Fitting a nanobody to a mixed helical surface on a Vibrio protein

The target is Factor VIII intron 22 protein from Vibrio, and the sequence shown may be only one domain of it. The binder is a nanobody, a single antibody domain that reaches its target mainly through three loops, CDR1, CDR2 and CDR3. Every structure and every verdict on binding given here was computed; none was measured in the laboratory. Residues are numbered sequentially along each chain as shown.

Target sequence: MDSLHHQIFRNIDNYRLKAQDLKTEMYLCEAVLTKSNGCERALHAYNDACQKLVRRSQEVGDDYCAIRVLKKLHYALVNEMNNPDRGQAFRHKSYLLACDTLVEMCRLYRLYENEPRAQMCQEEFSRSITCNHPPKSH
Starting nanobody: EVQLQASGGGLVQAGGSLRLSCAASRSIFSNHAMGWYRQAPGKQRELVASISRFGITFYPDSVKGRFAISRDNAENTVYLQMNSLKPEDTAVYYCNTQSSNGRQFWGQGTQVTVSS

Backbone model:
């Protein structure tokens, strides 16, 4: 019985440590990406760190944390996608990852029947791609 | 099984226009970004346009303002409208799909030749 009680507390402590480690990894990867000069490896590392934290948050039912992390990631990806100092391959990868995070955000908003926010996120992303405007037909 | 077939290529004079199309299976098309790439002889394959499942587009600077990508999800078809064509646009054009893990499915290409 004392062993079971200690197991419960150990599991709670491991969860808190795991979550802190994932947040630390996310912030470290963000710092590396910010200091990089268009490094695709740093871009993927930041995306992966954020996605790990999103998955963990959803596993424990903290969907507010999951949405906040997804939004943080999405805005960072949009900034890199629109950064004129980046190469085309890096900007395109940032665009593809931004599309994926938008899908995830919209899915979560719709899970809570918040269609207005899902639509707002889609419209905001569409407006953020001004340099990719299609040519007008003549 | 997934097949991507690009069509609509041909010979056109500089300044002219062409419209390419590419059909894919429904399940792949609805869940992925679609793209157009091109490859000229002796050159690397390069991105020409991308379109997300929500219709949001991305273009490299070399074609911005001249090319337009669109998708028809009901027909599982992606299009590339090419205007103000230049001899430098001469290449084989390919359509593809992309996923978040970077996996791509490629179709057979269609030749576009722009004469001066």
């Amino acid at each position: 019985m004392d062993s079971l009680h200690h197991q419960i507390f150990r599991n709670i402590d491991n969860y808190r440590l795991k979550a802190q480690d994932l947040k630390t990894e996310m912030y470290l990867c963000e710092a590396v990406l910010t200091k990089s000069n268009g490094c695709e490896r740093a871009l993927h590392a930041y995306n992966d760190a954020c996605q790990k934290l999103v998955r963990r948050s959803q596993e424990v039912g903290d969907d507010y944390c999951a949405i906040r992390v997804l939004k943080k990631l999405h805005y960072a990806l949009v900034n890199e996608m629109n950064n004129p100092d980046r190469g085309q391959a890096f900007r395109h990868k940032s665009y593809l990852l931004a599309c994926d995070t938008l899908v995830e955000m919209c899915r979560l908003y719709r899970l809570y029947e918040n269609e207005p926010r899902a639509q707002m996120c889609q419209e905001e992303f569409s407006r953020s791609i001004t340099c990719n405007h299609p040519p007008k037909s003549h | 099984e997934v097949q991507l077939q690009a069509s609509g290529g041909g010979l056109v004079q500089a300044g002219g226009s062409l419209r390419l199309s590419c059909a894919a299976s429904r399940s792949i098309f609805s869940n992925h970004a679609m793209g157009w790439y091109r490859q000229a002889p002796g050159k690397q394959r390069e991105l020409v346009a991308s379109i997300s499942r929500f219709g949001i587009t991305f273009y490299p600077d070399s074609v911005k303002g001249r090319f337009a990508i669109s998708r028809d999800n009901a027909e599982n078809t992606v299009y590339l409208q090419m205007n103000s064509l230049k001899p430098e646009d001469t290449a084989v054009y390919y359509c593809n799909t992309q996923s978040s893990n970077g996996r791509q499915f490629w179709g057979q290409g269609t030749q576009v030749t722009v004469s001066s």

The site poses a problem of mixed chemistry. It lies mostly on helices, where greasy and aromatic side chains (the target's Tyr95, Leu96, Leu102, Val103, Phe125 and Ile129) sit among polar and charged ones (His92, Arg91, Asp100 and Glu104). A binder has to cover the first group without stranding the second. In the starting model CDR2 did most of this work. The binder's Phe58 lay against the target's Arg91, His92 and Tyr95, while Ile56 reached Phe125, Ser126 and Ile129. Ser50 hydrogen-bonded to His92, and the backbones of Ser52 and Ile56 both hydrogen-bonded to Tyr95. CDR1 and CDR3 contributed little. This design was the first baseline.

The first variant had valine in place of Ala33, in CDR1. Predicted binding was stronger, and the variant became the baseline. Ala33 had made only a faint contact with the target's Leu96, whereas Val33 packed against both Leu96 and Cys99. The likely reason is that the larger nonpolar side chain covered more of this greasy patch. Elsewhere, the binder's Asp61 gained a salt bridge with Arg91, while Arg53 lost its contact with Val103 and Tyr59 its contact with Asn132.

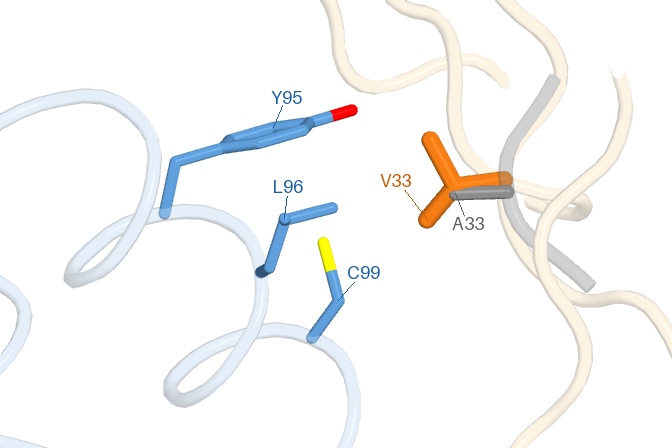
Valine (orange) in place of Ala33 (gray), with the target's Tyr95, Leu96 and Cys99 in blue. Each close-up shows one of several predicted models, with close polar atoms joined by dashes; the text follows the consensus of the predictions, so the two can differ.

The same position was then given leucine in place of Val33. Predicted binding was weaker, so Val33 stayed. Leu33 still touched Leu96 and picked up Tyr95, but it lost Cys99. Leucine is as nonpolar as valine and one carbon larger, so the difference probably lies in size and shape rather than in polarity.

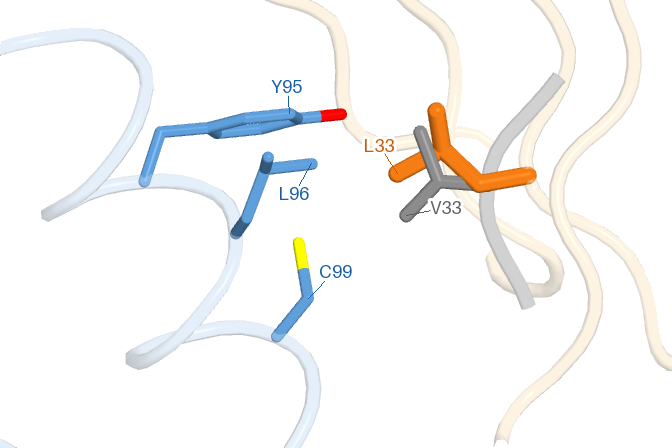
Leucine in place of Val33, with the target's Tyr95, Leu96 and Cys99.

Next to it in CDR1, serine was put in place of His32. Predicted affinity was essentially unchanged, and the baseline was kept. Neither His32 nor Ser32 held a steady contact with the target, which fits the flat result. Some contacts did appear elsewhere: the binder's Lys64 met Cys131, Gln98 hydrogen-bonded to His92, and Ser100 touched Leu96. They brought no predicted gain.

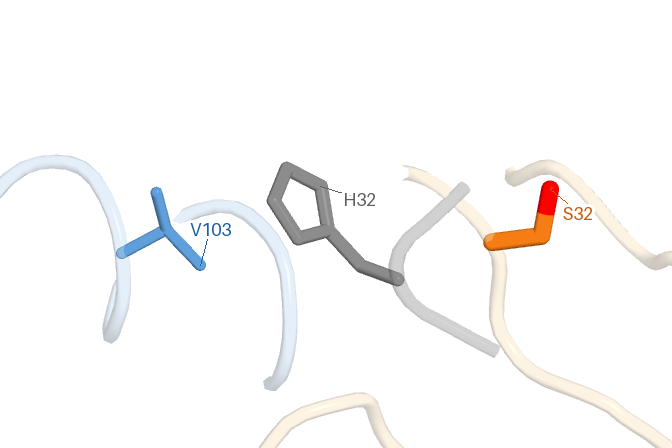
Serine in place of His32, with the target's Val103.

In CDR2, aspartate was put in place of Phe58. Predicted binding was far weaker, and the baseline stood. Phe58 had been packed among the target's Met81, Arg91, His92 and Tyr95. With Asp58 the model found no placement that could be trusted, so no new contacts can be read from it. A plausible reason is that a small, charged side chain cannot replace the broad aromatic surface that was lost, even with the positively charged Arg91 close by.

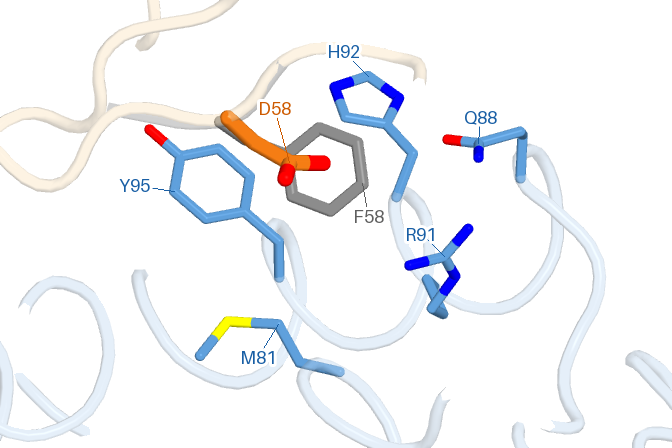
Aspartate in place of Phe58, laid onto the earlier design's pose, with the target's Met81, Gln88, Arg91, His92 and Tyr95.

A second CDR2 phenylalanine was tested with leucine in place of Phe54. Here the predicted affinity hardly moved, and the baseline did not change. Phe54 had touched the target's Leu102, Val103 and Gln122, while Leu54 kept only Gln122. Losing two contacts at no predicted cost suggests that this position does not depend on an aromatic ring, since leucine is also nonpolar.

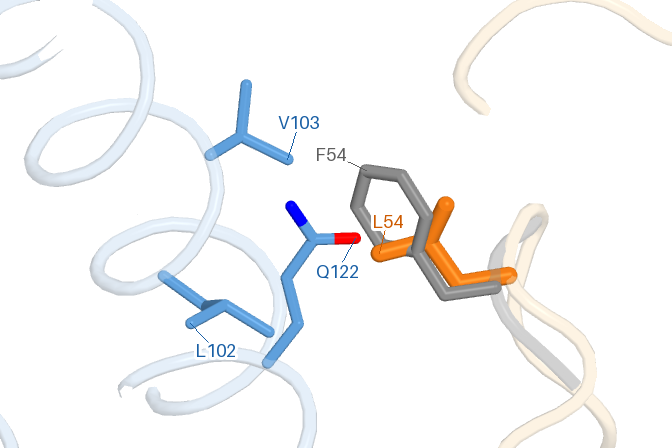
Leucine in place of Phe54, with the target's Leu102, Val103 and Gln122.

Position 32 came up again, this time with tyrosine in place of His32. The prediction was level with the baseline, which was retained. Like histidine and serine before it, Tyr32 made no steady contact with the target. A small polar side chain and a large aromatic one had now given the same result, as might be expected of a side chain that was not engaged.

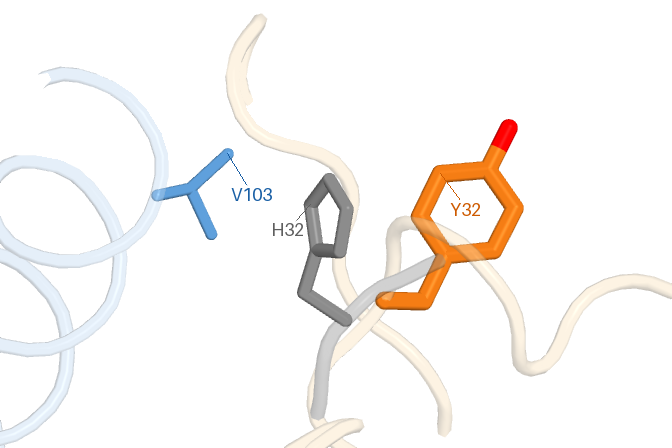
Tyrosine in place of His32, with the target's Val103.

Two CDR2 swaps were then made together: threonine in place of Ser50 and leucine in place of Tyr59. Predicted binding was weaker, and neither swap was carried forward. Thr50 kept the hydrogen bond to the target's His92 but lost the packing of Ser50 against Tyr95. Tyr59 had only grazed Gln88 and His133, and Leu59 held nothing steadily. The neighbouring Phe58 also lost its contact with Met81. The extra bulk of threonine may have disturbed a close fit, but this pair alone cannot show which swap was responsible.

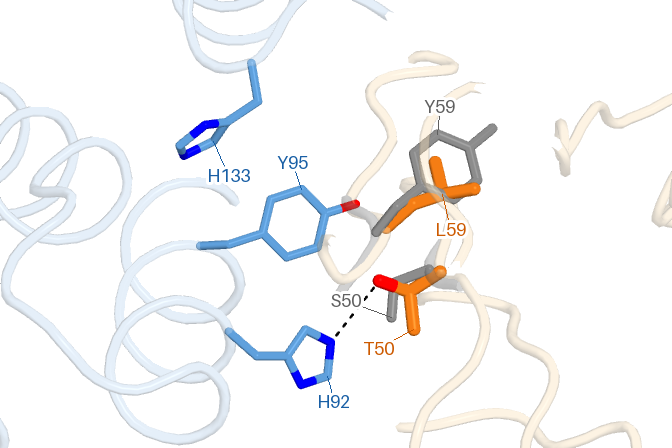
Threonine in place of Ser50 and leucine in place of Tyr59, with the target's His92, Tyr95 and His133.

Leucine was next put in place of Phe58. Predicted affinity decreased sharply, and Phe58 remained in the baseline. Again the model gave no dependable position for the new side chain, so its contacts are unknown. Unlike aspartate, leucine is nonpolar, so charge cannot be the whole explanation at this position. The loss of the aromatic ring is the likelier common factor.

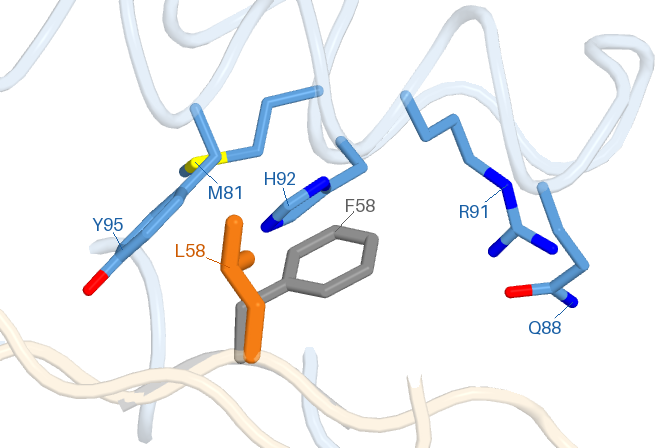
Leucine in place of Phe58, laid onto the earlier design's pose, with the target's Met81, Gln88, Arg91, His92 and Tyr95.

Another pair combined lysine in place of Ser50 with isoleucine in place of Phe58. Predicted binding was much weaker, and the baseline was unchanged. The binder was modelled in a different pose, with Lys50 in a salt bridge with the target's Asp63 and Ile58 against Leu111. The original contacts with His92 and Tyr95 were gone. Lysine's long, charged side chain may fit poorly where the small Ser50 had been, but the two swaps cannot be separated.

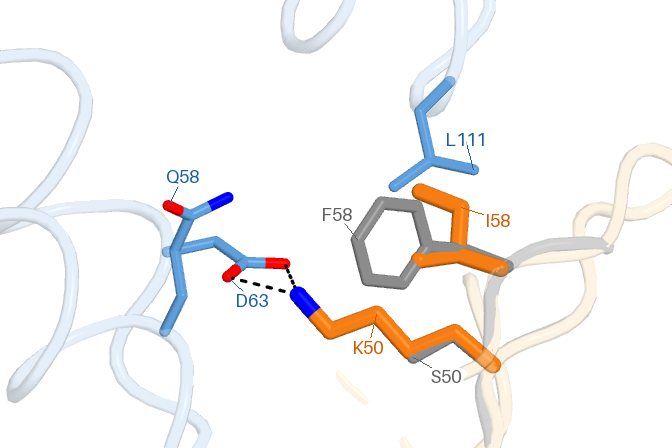
Lysine in place of Ser50 and isoleucine in place of Phe58, with the old binder laid onto the new pose and the target's Gln58, Asp63 and Leu111.

Asparagine in place of Ile56 was paired with valine in place of Phe58. This too was predicted to bind far more weakly, and both original residues were kept. Ile56 had packed against the target's Phe125, Ser126 and Ile129, with its backbone hydrogen-bonded to Tyr95. Neither new side chain could be placed reliably. Polar asparagine is a poor match for Phe125 and Ile129, yet the loss of Phe58 might account for the result without it.

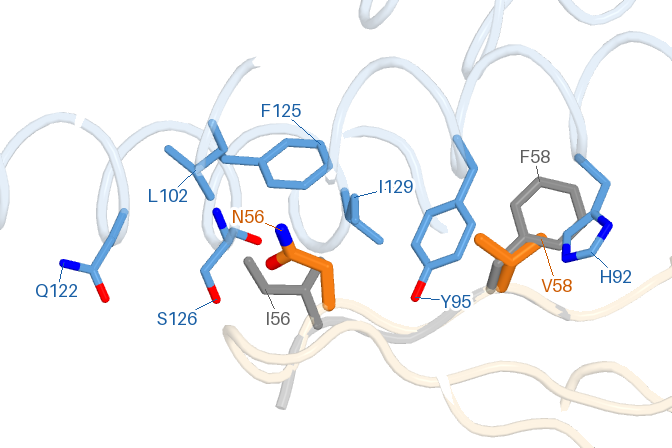
Asparagine in place of Ile56 and valine in place of Phe58, laid onto the earlier design's pose, with the target's His92, Tyr95, Leu102, Gln122, Phe125, Ser126 and Ile129.

The following variant carried lysine in place of Val33 and asparagine in place of Tyr59. Predicted affinity decreased by a large margin, leaving the baseline as it was. Val33 had packed against Leu96 and Cys99, while Tyr59 had made only faint contacts with Gln88 and His133. No trustworthy position emerged for either replacement. A charged lysine facing the greasy patch near Leu96 is the more suspect of the two, though the pair does not prove it.

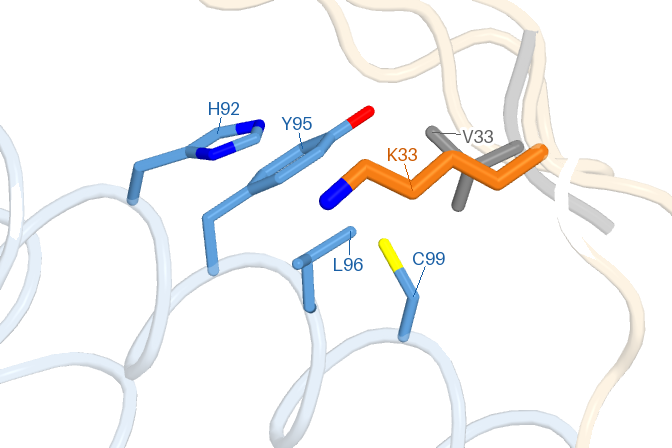
Lysine in place of Val33, laid onto the earlier design's pose, with the target's His92, Tyr95, Leu96 and Cys99.

Asparagine in place of His32 was then combined with alanine in place of Thr57. Predicted binding was stronger, and both swaps entered the baseline. The direct contacts do not explain why. Asn32 had no steady partner, and Ala57 grazed the target's Tyr95 and Ile129 just as Thr57 had. The one gain listed was elsewhere, where the binder's Arg53 packed against Val103. Which swap helped remains open.

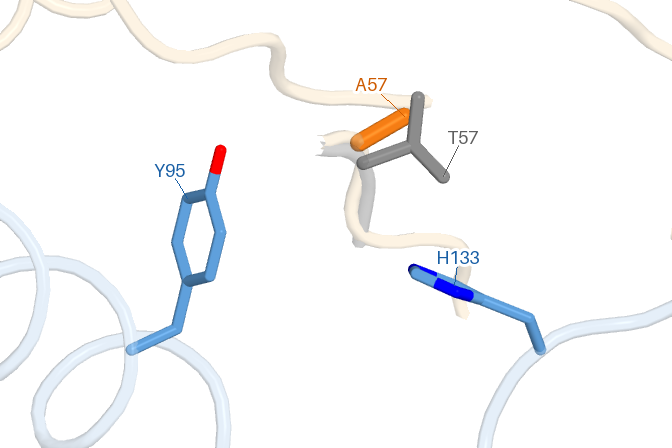
Alanine in place of Thr57, with the target's Tyr95 and His133.

On this new baseline, asparagine in place of Ser50 was joined by tryptophan in place of Tyr59. Predicted binding was weaker, and the pair was dropped. Asn50 kept both the hydrogen bond to His92 and the packing on Tyr95. Trp59 packed against the target's Pro134, and the binder's Asn32 now hydrogen-bonded to Asp100 and to the backbone of Cys99. Against these gains, Phe58 lost Met81. That single loss is a thin explanation, so the cause is uncertain.

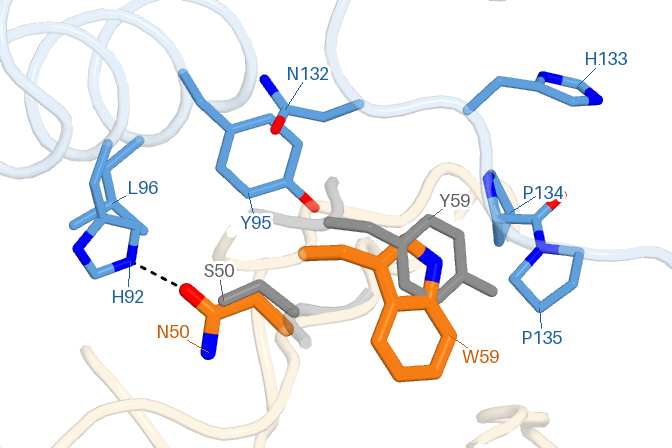
Asparagine in place of Ser50 and tryptophan in place of Tyr59, with the target's His92, Tyr95, Leu96, Asn132, His133, Pro134 and Pro135.

One variant changed two loops at once, with aspartate in place of Ser52 in CDR2 and valine in place of Ser100 in CDR3. Predicted affinity increased, and this variant became the baseline. The backbone at position 52 kept its hydrogen bond to Tyr95, and Asp52 also packed on Cys99. Ser100 had touched the target's Leu96 and Leu97 and hydrogen-bonded to Asp100; Val100 packed on Asp100 and Val103 instead. Asn32 gained hydrogen bonds to Asp100 and to the backbone of Cys99, and the backbone of the binder's Asn101 gained one to Asp100. Nonpolar contact between Val100 and Val103 may have helped, but the credit cannot be divided between the swaps.

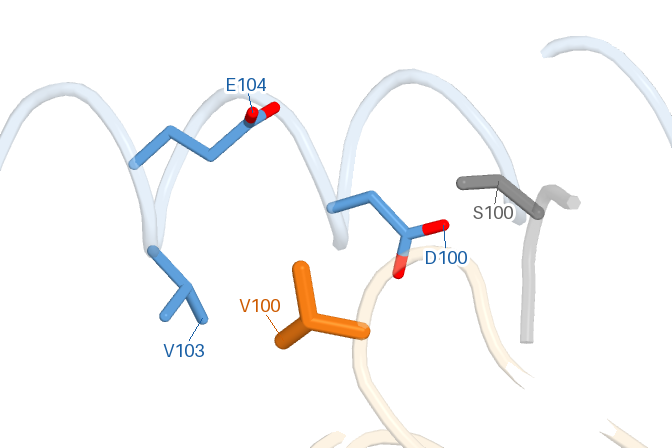
Valine in place of Ser100, with the old binder laid onto the new pose and the target's Asp100, Val103 and Glu104.

Leucine in place of Tyr59 was now tried alone. Predicted affinity was about the same, and Tyr59 stayed. Tyr59 had only brushed Gln88, and Leu59 had no steady contact, so there was little to lose. This also makes Thr50 the likelier culprit in the earlier pair with Leu59, although that pair was built on a different baseline.

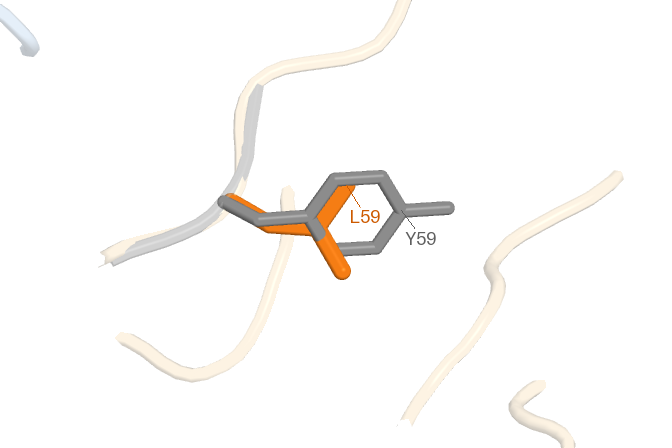
Leucine in place of Tyr59, where no target residue is close enough to be drawn.

Isoleucine in place of Phe58 was next combined with phenylalanine in place of Tyr59. Predicted binding was far weaker, and the baseline held. The model could not place either side chain with confidence. Since Tyr59 made only a faint contact, the loss of the aromatic ring at position 58 is the more probable cause.

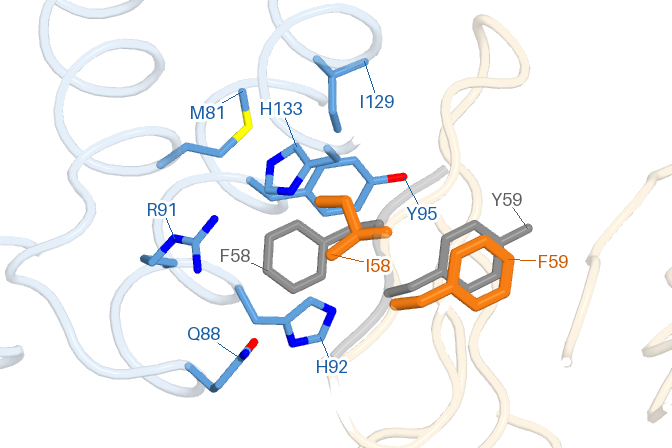
Isoleucine in place of Phe58 and phenylalanine in place of Tyr59, laid onto the earlier design's pose, with the target's Met81, Gln88, Arg91, His92, Tyr95, Ile129 and His133.

A further pair put aspartate in place of Asn32 and proline in place of Arg53. Predicted binding was weaker, and the baseline was not replaced. Asn32's hydrogen bonds to Asp100 and the backbone of Cys99 disappeared, and Pro53 only grazed Val103, where Arg53 had packed. Val100 also lost Asp100 and Val103, and Asp61 its hydrogen bond to Gln88, while Phe54 gained Cys106. Repulsion between Asp32 and the target's Asp100, both negatively charged, is a reasonable suspect, but Pro53 may share the blame.

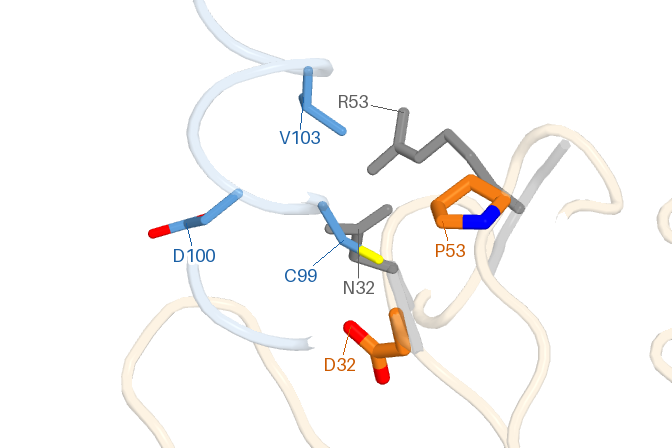
Aspartate in place of Asn32 and proline in place of Arg53, with the target's Cys99, Asp100 and Val103.

The best design overall was therefore the variant that introduced Asp52 and Val100, which also carried Asn32, Val33 and Ala57 from earlier rounds. Its predicted binding was far stronger than that of the starting nanobody.

Best design: EVQLQASGGGLVQAGGSLRLSCAASRSIFSNNVMGWYRQAPGKQRELVASIDRFGIAFYPDSVKGRFAISRDNAENTVYLQMNSLKPEDTAVYYCNTQSVNGRQFWGQGTQVTVSS

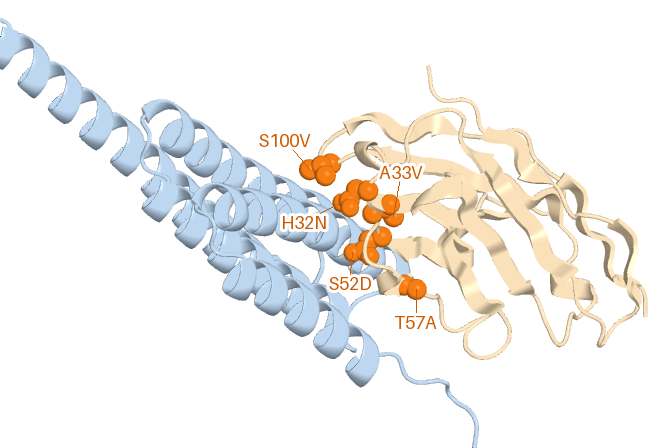
The whole complex, with the target in pale blue, the binder in pale orange, and the side chains that differ from the start as orange spheres.

What the predictions favor at this site begins with an aromatic side chain at position 58, set among the target's Met81, Arg91, His92 and Tyr95. Every variant without Phe58 was predicted to be far weaker, whether the replacement was charged or nonpolar, although only aspartate and leucine were tested alone. Position 33 favors a mid-sized nonpolar residue against Leu96 and Cys99: valine was predicted to be better than both alanine and leucine, and lysine fared badly in a pair. Position 50 appears to favor the small, polar serine beside His92 and Tyr95, since threonine, lysine and asparagine all came with weaker predictions, though always alongside a second swap. Ile56 suits the greasy surface of Phe125 and Ile129, but its one replacement was also paired.

Near Asp100, the model favors a neutral hydrogen-bonding residue such as Asn32 and gives reason to avoid a negative charge there. Position 32 mattered little to the predictions while its side chain was unengaged. Val100 beside Val103, and Asp52 with its backbone bonded to Tyr95, belong to the best design, but their separate contributions are unknown. Positions 54 and 59 look more tolerant, since leucine alone at either one left the prediction about the same. Lys64 deserves a closer look: it hydrogen-bonds to His133 but lies near Arg91, which carries the same charge.